# Mutating a minibinder against an ASCH domain-containing protein

The binder covered an arginine-rich surface of its target, an ASCH domain-containing protein. The site ran from a long loop near the target's C-terminus to a neighbouring patch of aromatic and leucine side chains. All structures and outcomes here were computed, and none came from a binding experiment.

Target sequence: MPDECDAIISIRPNFADAILNGTKTIELRRRIPQIANGSRLWIYATRPTAAVVGVVTITDVDRAHPSEIWQRHKYEVGLDHASFKEYFHGAQEAVAISLEAAERVEPISMSKLRKIRDRFHPPQVLVRLTDSEARALQKLAKR

Starting sequence of the 71-residue helical minibinder: MSEAEKKLVAKFKKQVATLSDDSLANAFVNAVDHAGFSRAAQHYFFALEDELKERGFDIEEVFDKYGEPIL

Structure prediction before any mutation:
């Protein structure tokens, strides 16, 4: 079993806000790398926000056919069925990431992120942080 | 940087220079999430990014066009 870690995940601003206000507790992906329950996800809200705006804890990772994921999670995913079907068109697997303990942080800009990791770029799916990077990010978040 | 690390950087620079624009862009977006796994992975990502910039690409447009769609 992999150890718990910190990672950064890219989420569109409206969905990031829904996660951080508690109305969306499931994040959907076509694929993610293996990541342990209890791991923390730092939410990078994409443009125009372009900043880390919060952090959540992974409680579960559910991998199944998109139709099963919809049936199990449709009230928590924060999008309508048509949008869900379009996102997963042709996919044989969907990933539902259950989230808890959402906490807003003072926005951490891309320039600050690049001081933590040289030439940092927001992830396509998600990017793991080293322990030292995670500690640096946590310090920035407490401000 | 160590001499071994400098040789690795030079090797990646030559390697990425041989890629087509389409292959380079795909390699870049696929490498971004792995850049933190090791110093070698970080240098490979830098080489891809530098080559794209040298060819005149806007990195954010490449990521938007070739990257994984998100919600």
């Amino acid at each position: 079993m992999p150890d718990e870690c910190d990672a950064i995940i890219s989420i569109r601003p409206n969905f990031a806000d829904a996660i951080l206000n508690g109305t969306k507790t499931i994040e959907l992906r076509r694929r993610i790398p293996q990541i342990a329950n209890g791991s923390r996800l730092w939410i990078y809200a994409t443009r125009p926000t372009a900043a880390v705006v919060g952090v959540v804890t992974i409680t579960d990772v559910d991998r199944a056919h998109p139709s099963e994921i919809w049936q199990r999670h449709k009230y928590e995913v924060g999008l309508d069925h048509a949008s869900f079907k379009e996102y997963f068109h042709g996919a044989q697997e969907a990933v539902a990431i259950s989230l808890e303990a959402a906490e807003r942080v003072e926005p951490i800009s891309m320039s600050k992120l690049r001081k933590i990791r040289d030439r940092f770029h927001p992830p396509q799916v998600l990017v793991r942080l080293t322990d030292s990077e995670a500690r640096a990010l946590q310090k920035l978040a407490k401000r | 940087m160590s001499e071994a690390e400098k040789k690795l950087v030079a090797k990646f620079k030559k390697q990425v220079a041989t890629l087509s624009d389409d292959s380079l862009a795909n390699a870049f977006v696929n490498a971004v999430d792995h850049a933190g796994f090791s110093r070698a992975a970080q240098h490979y990502f830098f080489a891809l990014e530098d080559e794209l910039k040298e060819r005149g690409f806007d990195i954010e447009e490449v990521f938007d066009k070739y990257g994984e769609p998100i919600l």

Each mutant was compared with the parent sequence, meaning the best design up to that point.

## Aspartate 33 to glutamine, phenylalanine 46 to tryptophan, glutamate 49 to glutamine

Asp33, in binder helix 2, hydrogen-bonded to the backbone of target Gln124, Val125 and Leu126. In helix 3, Phe46 lay against target Asp118 and Arg119, and Glu49 formed a salt bridge with that arginine. The triple mutation was predicted to be deleterious. The mutant could not be placed reliably on the target, possibly because two carboxylates were gone, though no single change could be blamed.

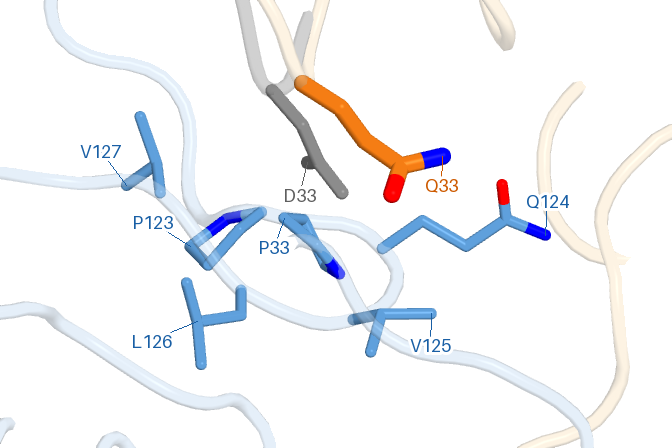
Aspartate 33 to glutamine, with the old side chain gray, the new one orange, and target residues including Gln124, Val125 and Leu126 blue. These views use one predicted model apiece and draw its polar contacts as dashes; the description keeps to bonds found in a majority of the models.

## Serine 20 to aspartate

Ser20 sat in a binder loop without lasting target contact. Its mutation was predicted to be neutral. The aspartate found no partner either, probably being too distant for its charge to matter.

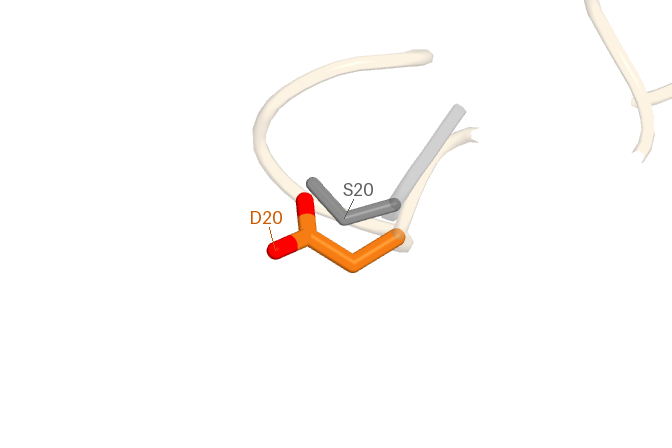
Serine 20 to aspartate, with no target residue near enough to draw.

## Phenylalanine 46 to glutamate

Binder Phe46 rested on target Asp118 and Arg119. Replacing the ring with an acid was predicted to be neutral. Glutamate still lay along Arg119 but approached the negative Asp118, so attraction and repulsion may have cancelled.

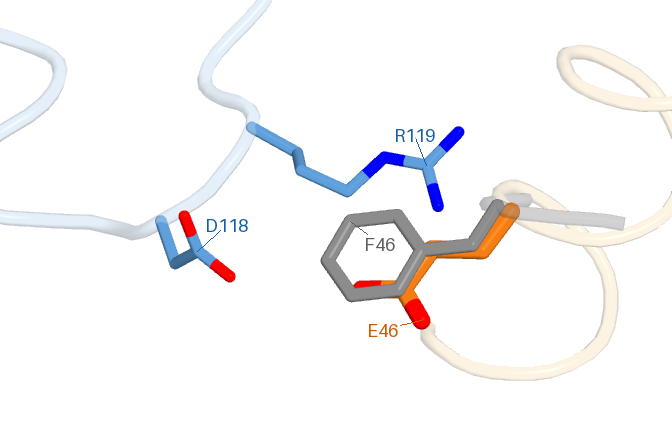
Phenylalanine 46 to glutamate, beside target Asp118 and Arg119.

## Phenylalanine 46 to tyrosine, glutamate 49 to glycine, isoleucine 70 to phenylalanine

Binder Phe46 and Glu49 both met target Arg119, while Ile70, in the binder's tail, touched target Ser10, Ile11, Arg12 and Arg29. Together the mutations were predicted to be neutral. Tyr46 hydrogen-bonded to the backbone of target Asp118, and Phe70 occupied much the same site as isoleucine, also reaching target Thr46. These gains may have offset the salt bridge lost with Gly49, or that bridge mattered little.

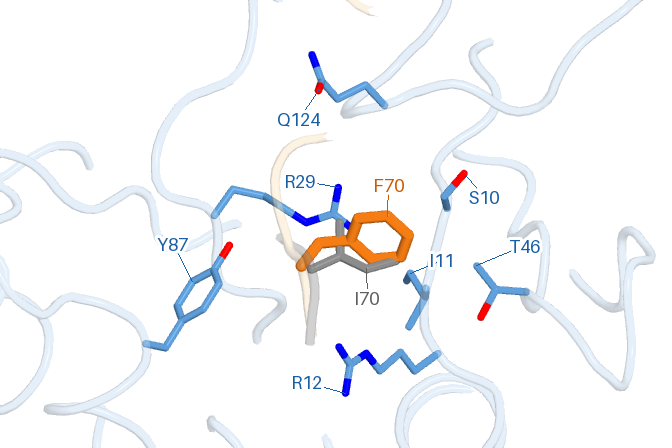
Isoleucine 70 to phenylalanine, among target residues including Ser10, Arg12, Arg29 and Thr46.

## Phenylalanine 45 to histidine, phenylalanine 46 to lysine, leucine 71 to valine

Binder Phe45 grazed target Arg119 and His121, and Phe46 covered Asp118 and Arg119. The binder's terminal Leu71 nestled among target Phe15, Leu28, Leu79 and Tyr87. This combination was predicted to be deleterious, and no trustworthy bound arrangement emerged. Valine may have been too short for the hydrophobic patch, or lysine repelled by Arg119, but neither was tested alone.

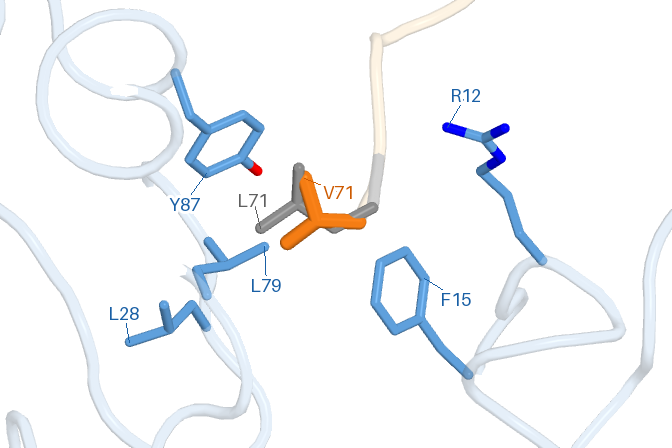
Leucine 71 to valine, with target Arg12, Phe15, Leu28, Leu79 and Tyr87.

## Glycine 67 to serine

Gly67, in the loop after binder helix 4, only brushed target Gln124. Serine was predicted to be strongly beneficial, and this mutant became the parent sequence. Ser67 itself hardly touched Gln124, which gained packing from binder Val29 and lost it from Glu68. Serine might have restricted the tail's flexibility, but the contacts did not explain so large a gain.

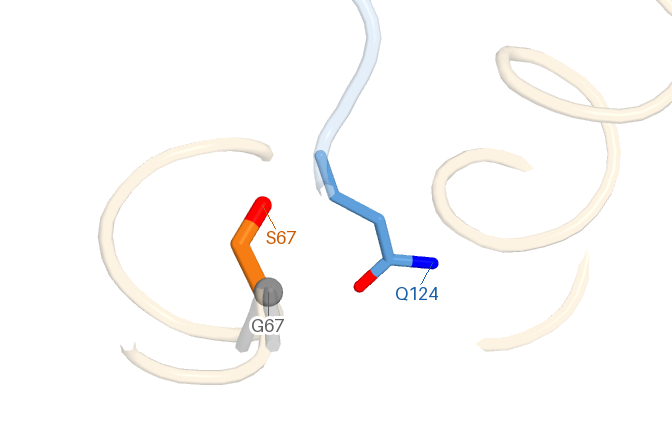
Glycine 67 to serine, near target Gln124.

## Lysine 11 to arginine, phenylalanine 37 to glutamate, phenylalanine 63 to aspartate

Lys11, in binder helix 1, had no stable target contact. Phe37 in helix 2 leaned on target Arg128, and Phe63 in helix 4 on target His121 and Gln124. The set was predicted to be beneficial, and all three mutations were carried forward.

Arg11 and Glu37 made no persistent contact, whereas Asp63 hydrogen-bonded to target His121. Binder Phe28 and Phe45 now settled against that histidine, and Glu60 gave up a hydrogen bond to it while packing against target Arg47. Binder Glu68 lost its backbone hydrogen bond to Gln124. Repacking around His121 or added negative charge facing a basic surface could have helped, although the contributions were not separable.

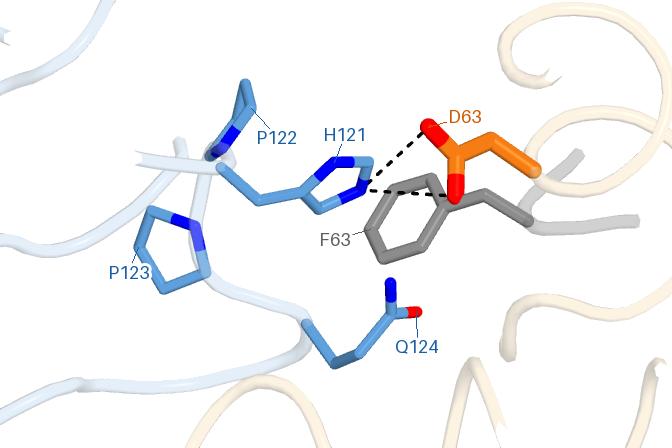
Phenylalanine 63 to aspartate, beside target His121, Pro122, Pro123 and Gln124.

## Phenylalanine 28 to tyrosine

Phe28, in binder helix 2, lay against target His121. Adding a hydroxyl was predicted to be deleterious. Tyr28 kept the packing and even hydrogen-bonded to the histidine, so the contacts gave no clear cause. Perhaps the bond did not repay the cost of stripping water from the hydroxyl.

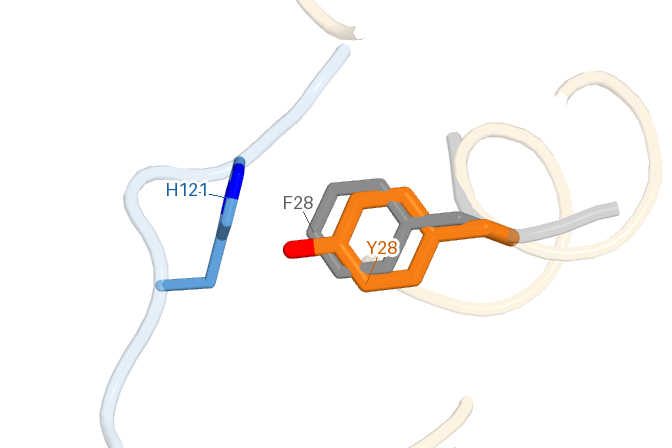
Phenylalanine 28 to tyrosine, next to target His121.

## Phenylalanine 28 to tyrosine, phenylalanine 45 to leucine, glutamate 68 to tryptophan

Both binder phenylalanines contacted target His121, and Glu68 in the tail formed salt bridges with target Arg30 and Arg31. The predicted effect was strongly deleterious. Tyr28 and Leu45 scarcely reached the histidine, and Trp68 lay on Arg30 with no charge to offer. Weakening both regions plausibly cost more than Tyr28 alone had.

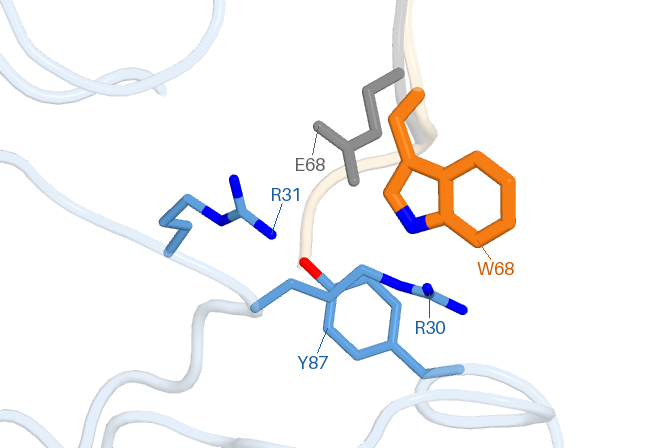
Glutamate 68 to tryptophan, with target Arg30, Arg31 and Tyr87.

## Aspartate 33 to tyrosine

Binder Asp33 held the target backbone from Gln124 to Leu126. Tyrosine here was predicted to be strongly deleterious, leaving the binder without a convincing placement. A compact carboxylate can accept hydrogen bonds from successive backbone amides, which a bulky phenol presumably could not imitate.

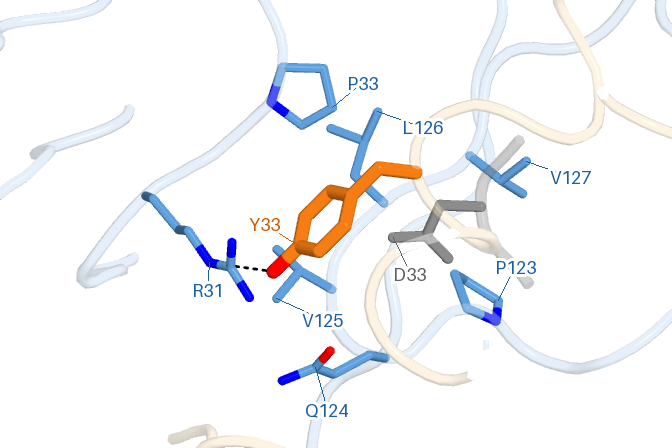
Aspartate 33 to tyrosine, with target residues including Pro123 through Val127.

## Glycine 36 to aspartate, glutamate 49 to aspartate, isoleucine 59 to serine

Binder Gly36 and Ile59 made glancing contact with target Arg117 and His121, respectively, and Glu49 paired with target Arg119. These mutations were predicted to be strongly deleterious, even though Asp36 gained a salt bridge to Arg117 and Asp49 kept the one to Arg119. Binder Val32, Asp33 and Phe45 lost packing against target Pro123, Leu126 and His121, respectively, suggesting that the helices sat less snugly.

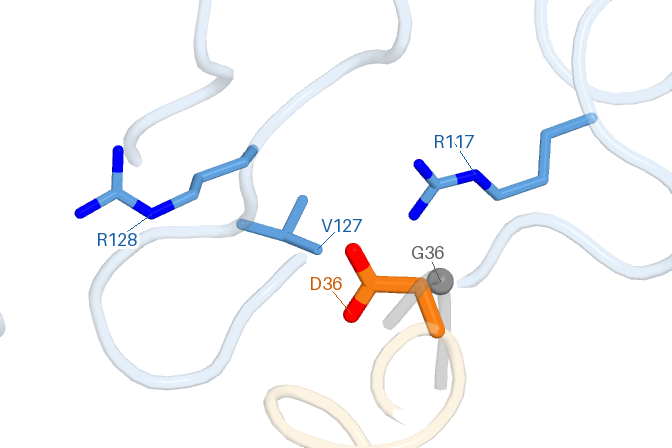
Glycine 36 to aspartate, near target Arg117, Val127 and Arg128.

## Alanine 40 to threonine, glutamate 68 to aspartate, isoleucine 70 to serine

Binder Ala40 had no regular partner, Glu68 bridged target Arg30 and Arg31, and Ile70 covered target Ser10 through Arg12 and Arg29. Changing all three was predicted to be deleterious. Thr40 remained unengaged, the shorter Asp68 paired only with Arg30, and Ser70 merely skimmed its site. Hydrogen bonds from binder Ser67 to target Gln124 and between the backbones of binder Leu71 and target Arg12 also vanished, consistent with a loosened tail.

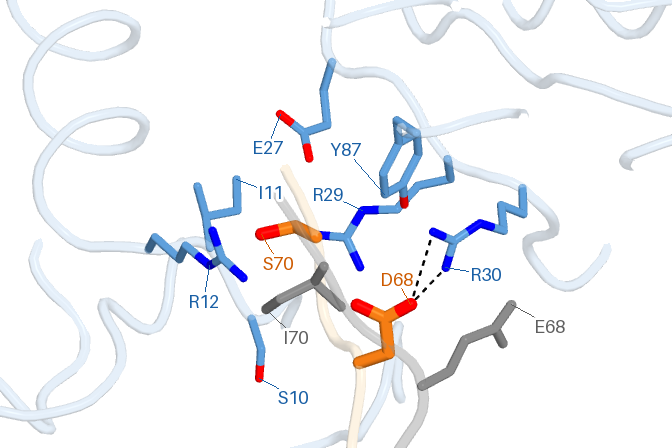
Isoleucine 70 to serine and glutamate 68 to aspartate, with target residues including Ser10, Arg12, Arg29 and Arg30.

## Valine 29 to phenylalanine

Val29, in binder helix 2, sat against target Gln124. Enlarging it was predicted to be strongly deleterious. Phe29 still touched Gln124, but binder Ser67 lost its hydrogen bond to that residue and Glu68 its salt bridge to target Arg30. The ring may have crowded the spot where helix and tail converged.

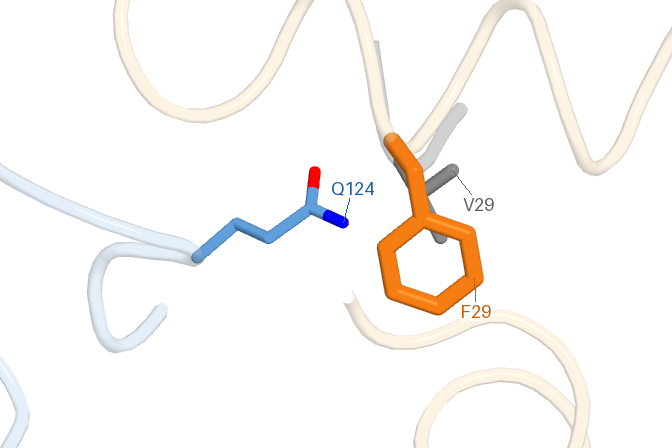
Valine 29 to phenylalanine, beside target Gln124.

## Aspartate 50 to arginine

Asp50, in binder helix 3, formed a salt bridge with target Arg119. The charge reversal was predicted to be strongly deleterious. Arg50 put a positive charge beside Arg119, and binder Val32 lost its packing against target Pro123. Trading attraction for repulsion was the likely cause.

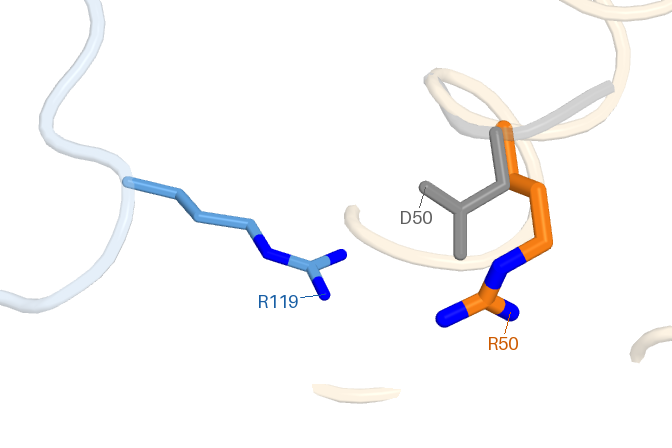
Aspartate 50 to arginine, next to target Arg119.

## Isoleucine 59 to tyrosine

Ile59, in binder helix 4, lightly touched target His121. This mutation was predicted to be deleterious. Tyr59 made no sustained target contact, but so small a loss explained little, and the binder's own packing may have suffered.

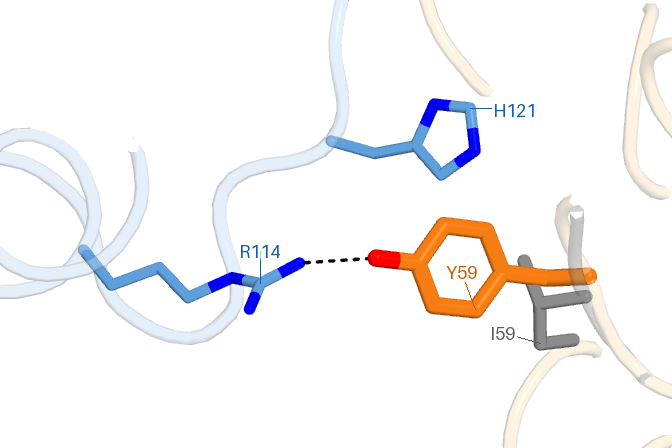
Isoleucine 59 to tyrosine, with target Arg114 and His121.

## Serine 67 to glycine

In the parent sequence, binder Ser67 now hydrogen-bonded to target Gln124. Restoring glycine was predicted to be beneficial, and the change was kept. Gly67 only grazed Gln124, but binder Asp63 and the Glu68 backbone gained hydrogen bonds to it. Glu68 also met target Val125 while losing its salt bridge to Arg30. Since serine had been favored earlier, the preference apparently depended on the intervening mutations, perhaps on nearby Asp63.

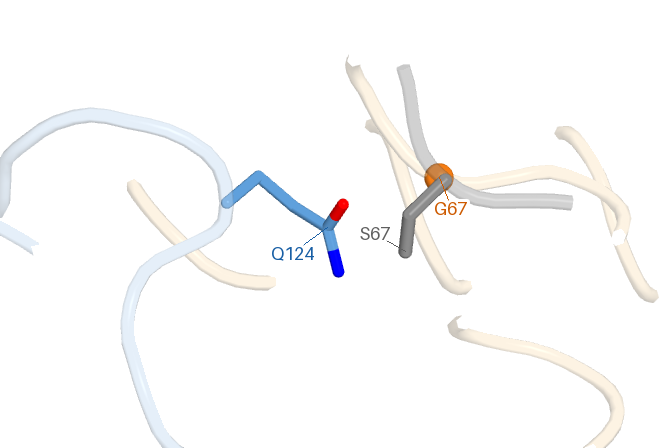
Serine 67 to glycine, near target Gln124.

## The final design and what the target favored

The best design carried lysine 11 to arginine, phenylalanine 37 to glutamate and phenylalanine 63 to aspartate. Together they were predicted to be strongly beneficial relative to the start, and the interface was modelled with confidence.

Final sequence: MSEAEKKLVARFKKQVATLSDDSLANAFVNAVDHAGESRAAQHYFFALEDELKERGFDIEEVDDKYGEPIL

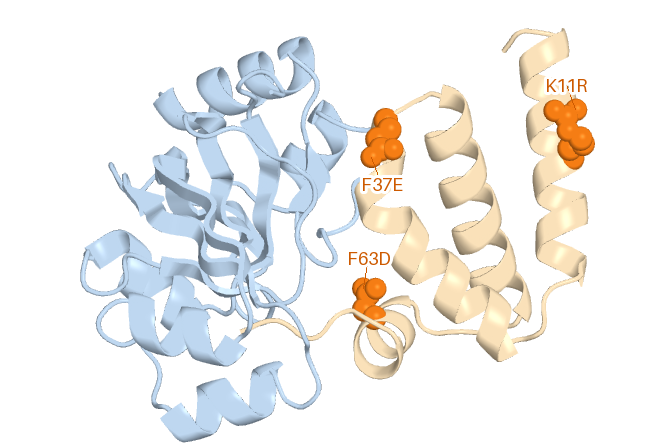
The final complex, with the target pale blue, the binder pale orange, and side chains that differ from the start as orange spheres.

Along the target's long loop, the predictions favored aspartate at binder position 33 to hold the backbone and an acid at 50 to meet Arg119. Around target His121 and Gln124 they favored phenylalanine at binder position 28 and a compact valine at 29, with support for Phe45 and Asp63 coming only from combined mutations. Positions 20 and 46 tolerated some change, while the choice at 67 depended on the rest of the sequence.

In the binder's tail, again judging from combined mutations, the predictions favored glutamate at 68 near target Arg31, a large hydrophobic residue at 70, and leucine at 71 in the hydrophobic patch. They disfavored tyrosine at 28, 33 or 59, phenylalanine at 29, and positive charge at 50. They also argued against adding a salt bridge at the expense of close packing along the target loop.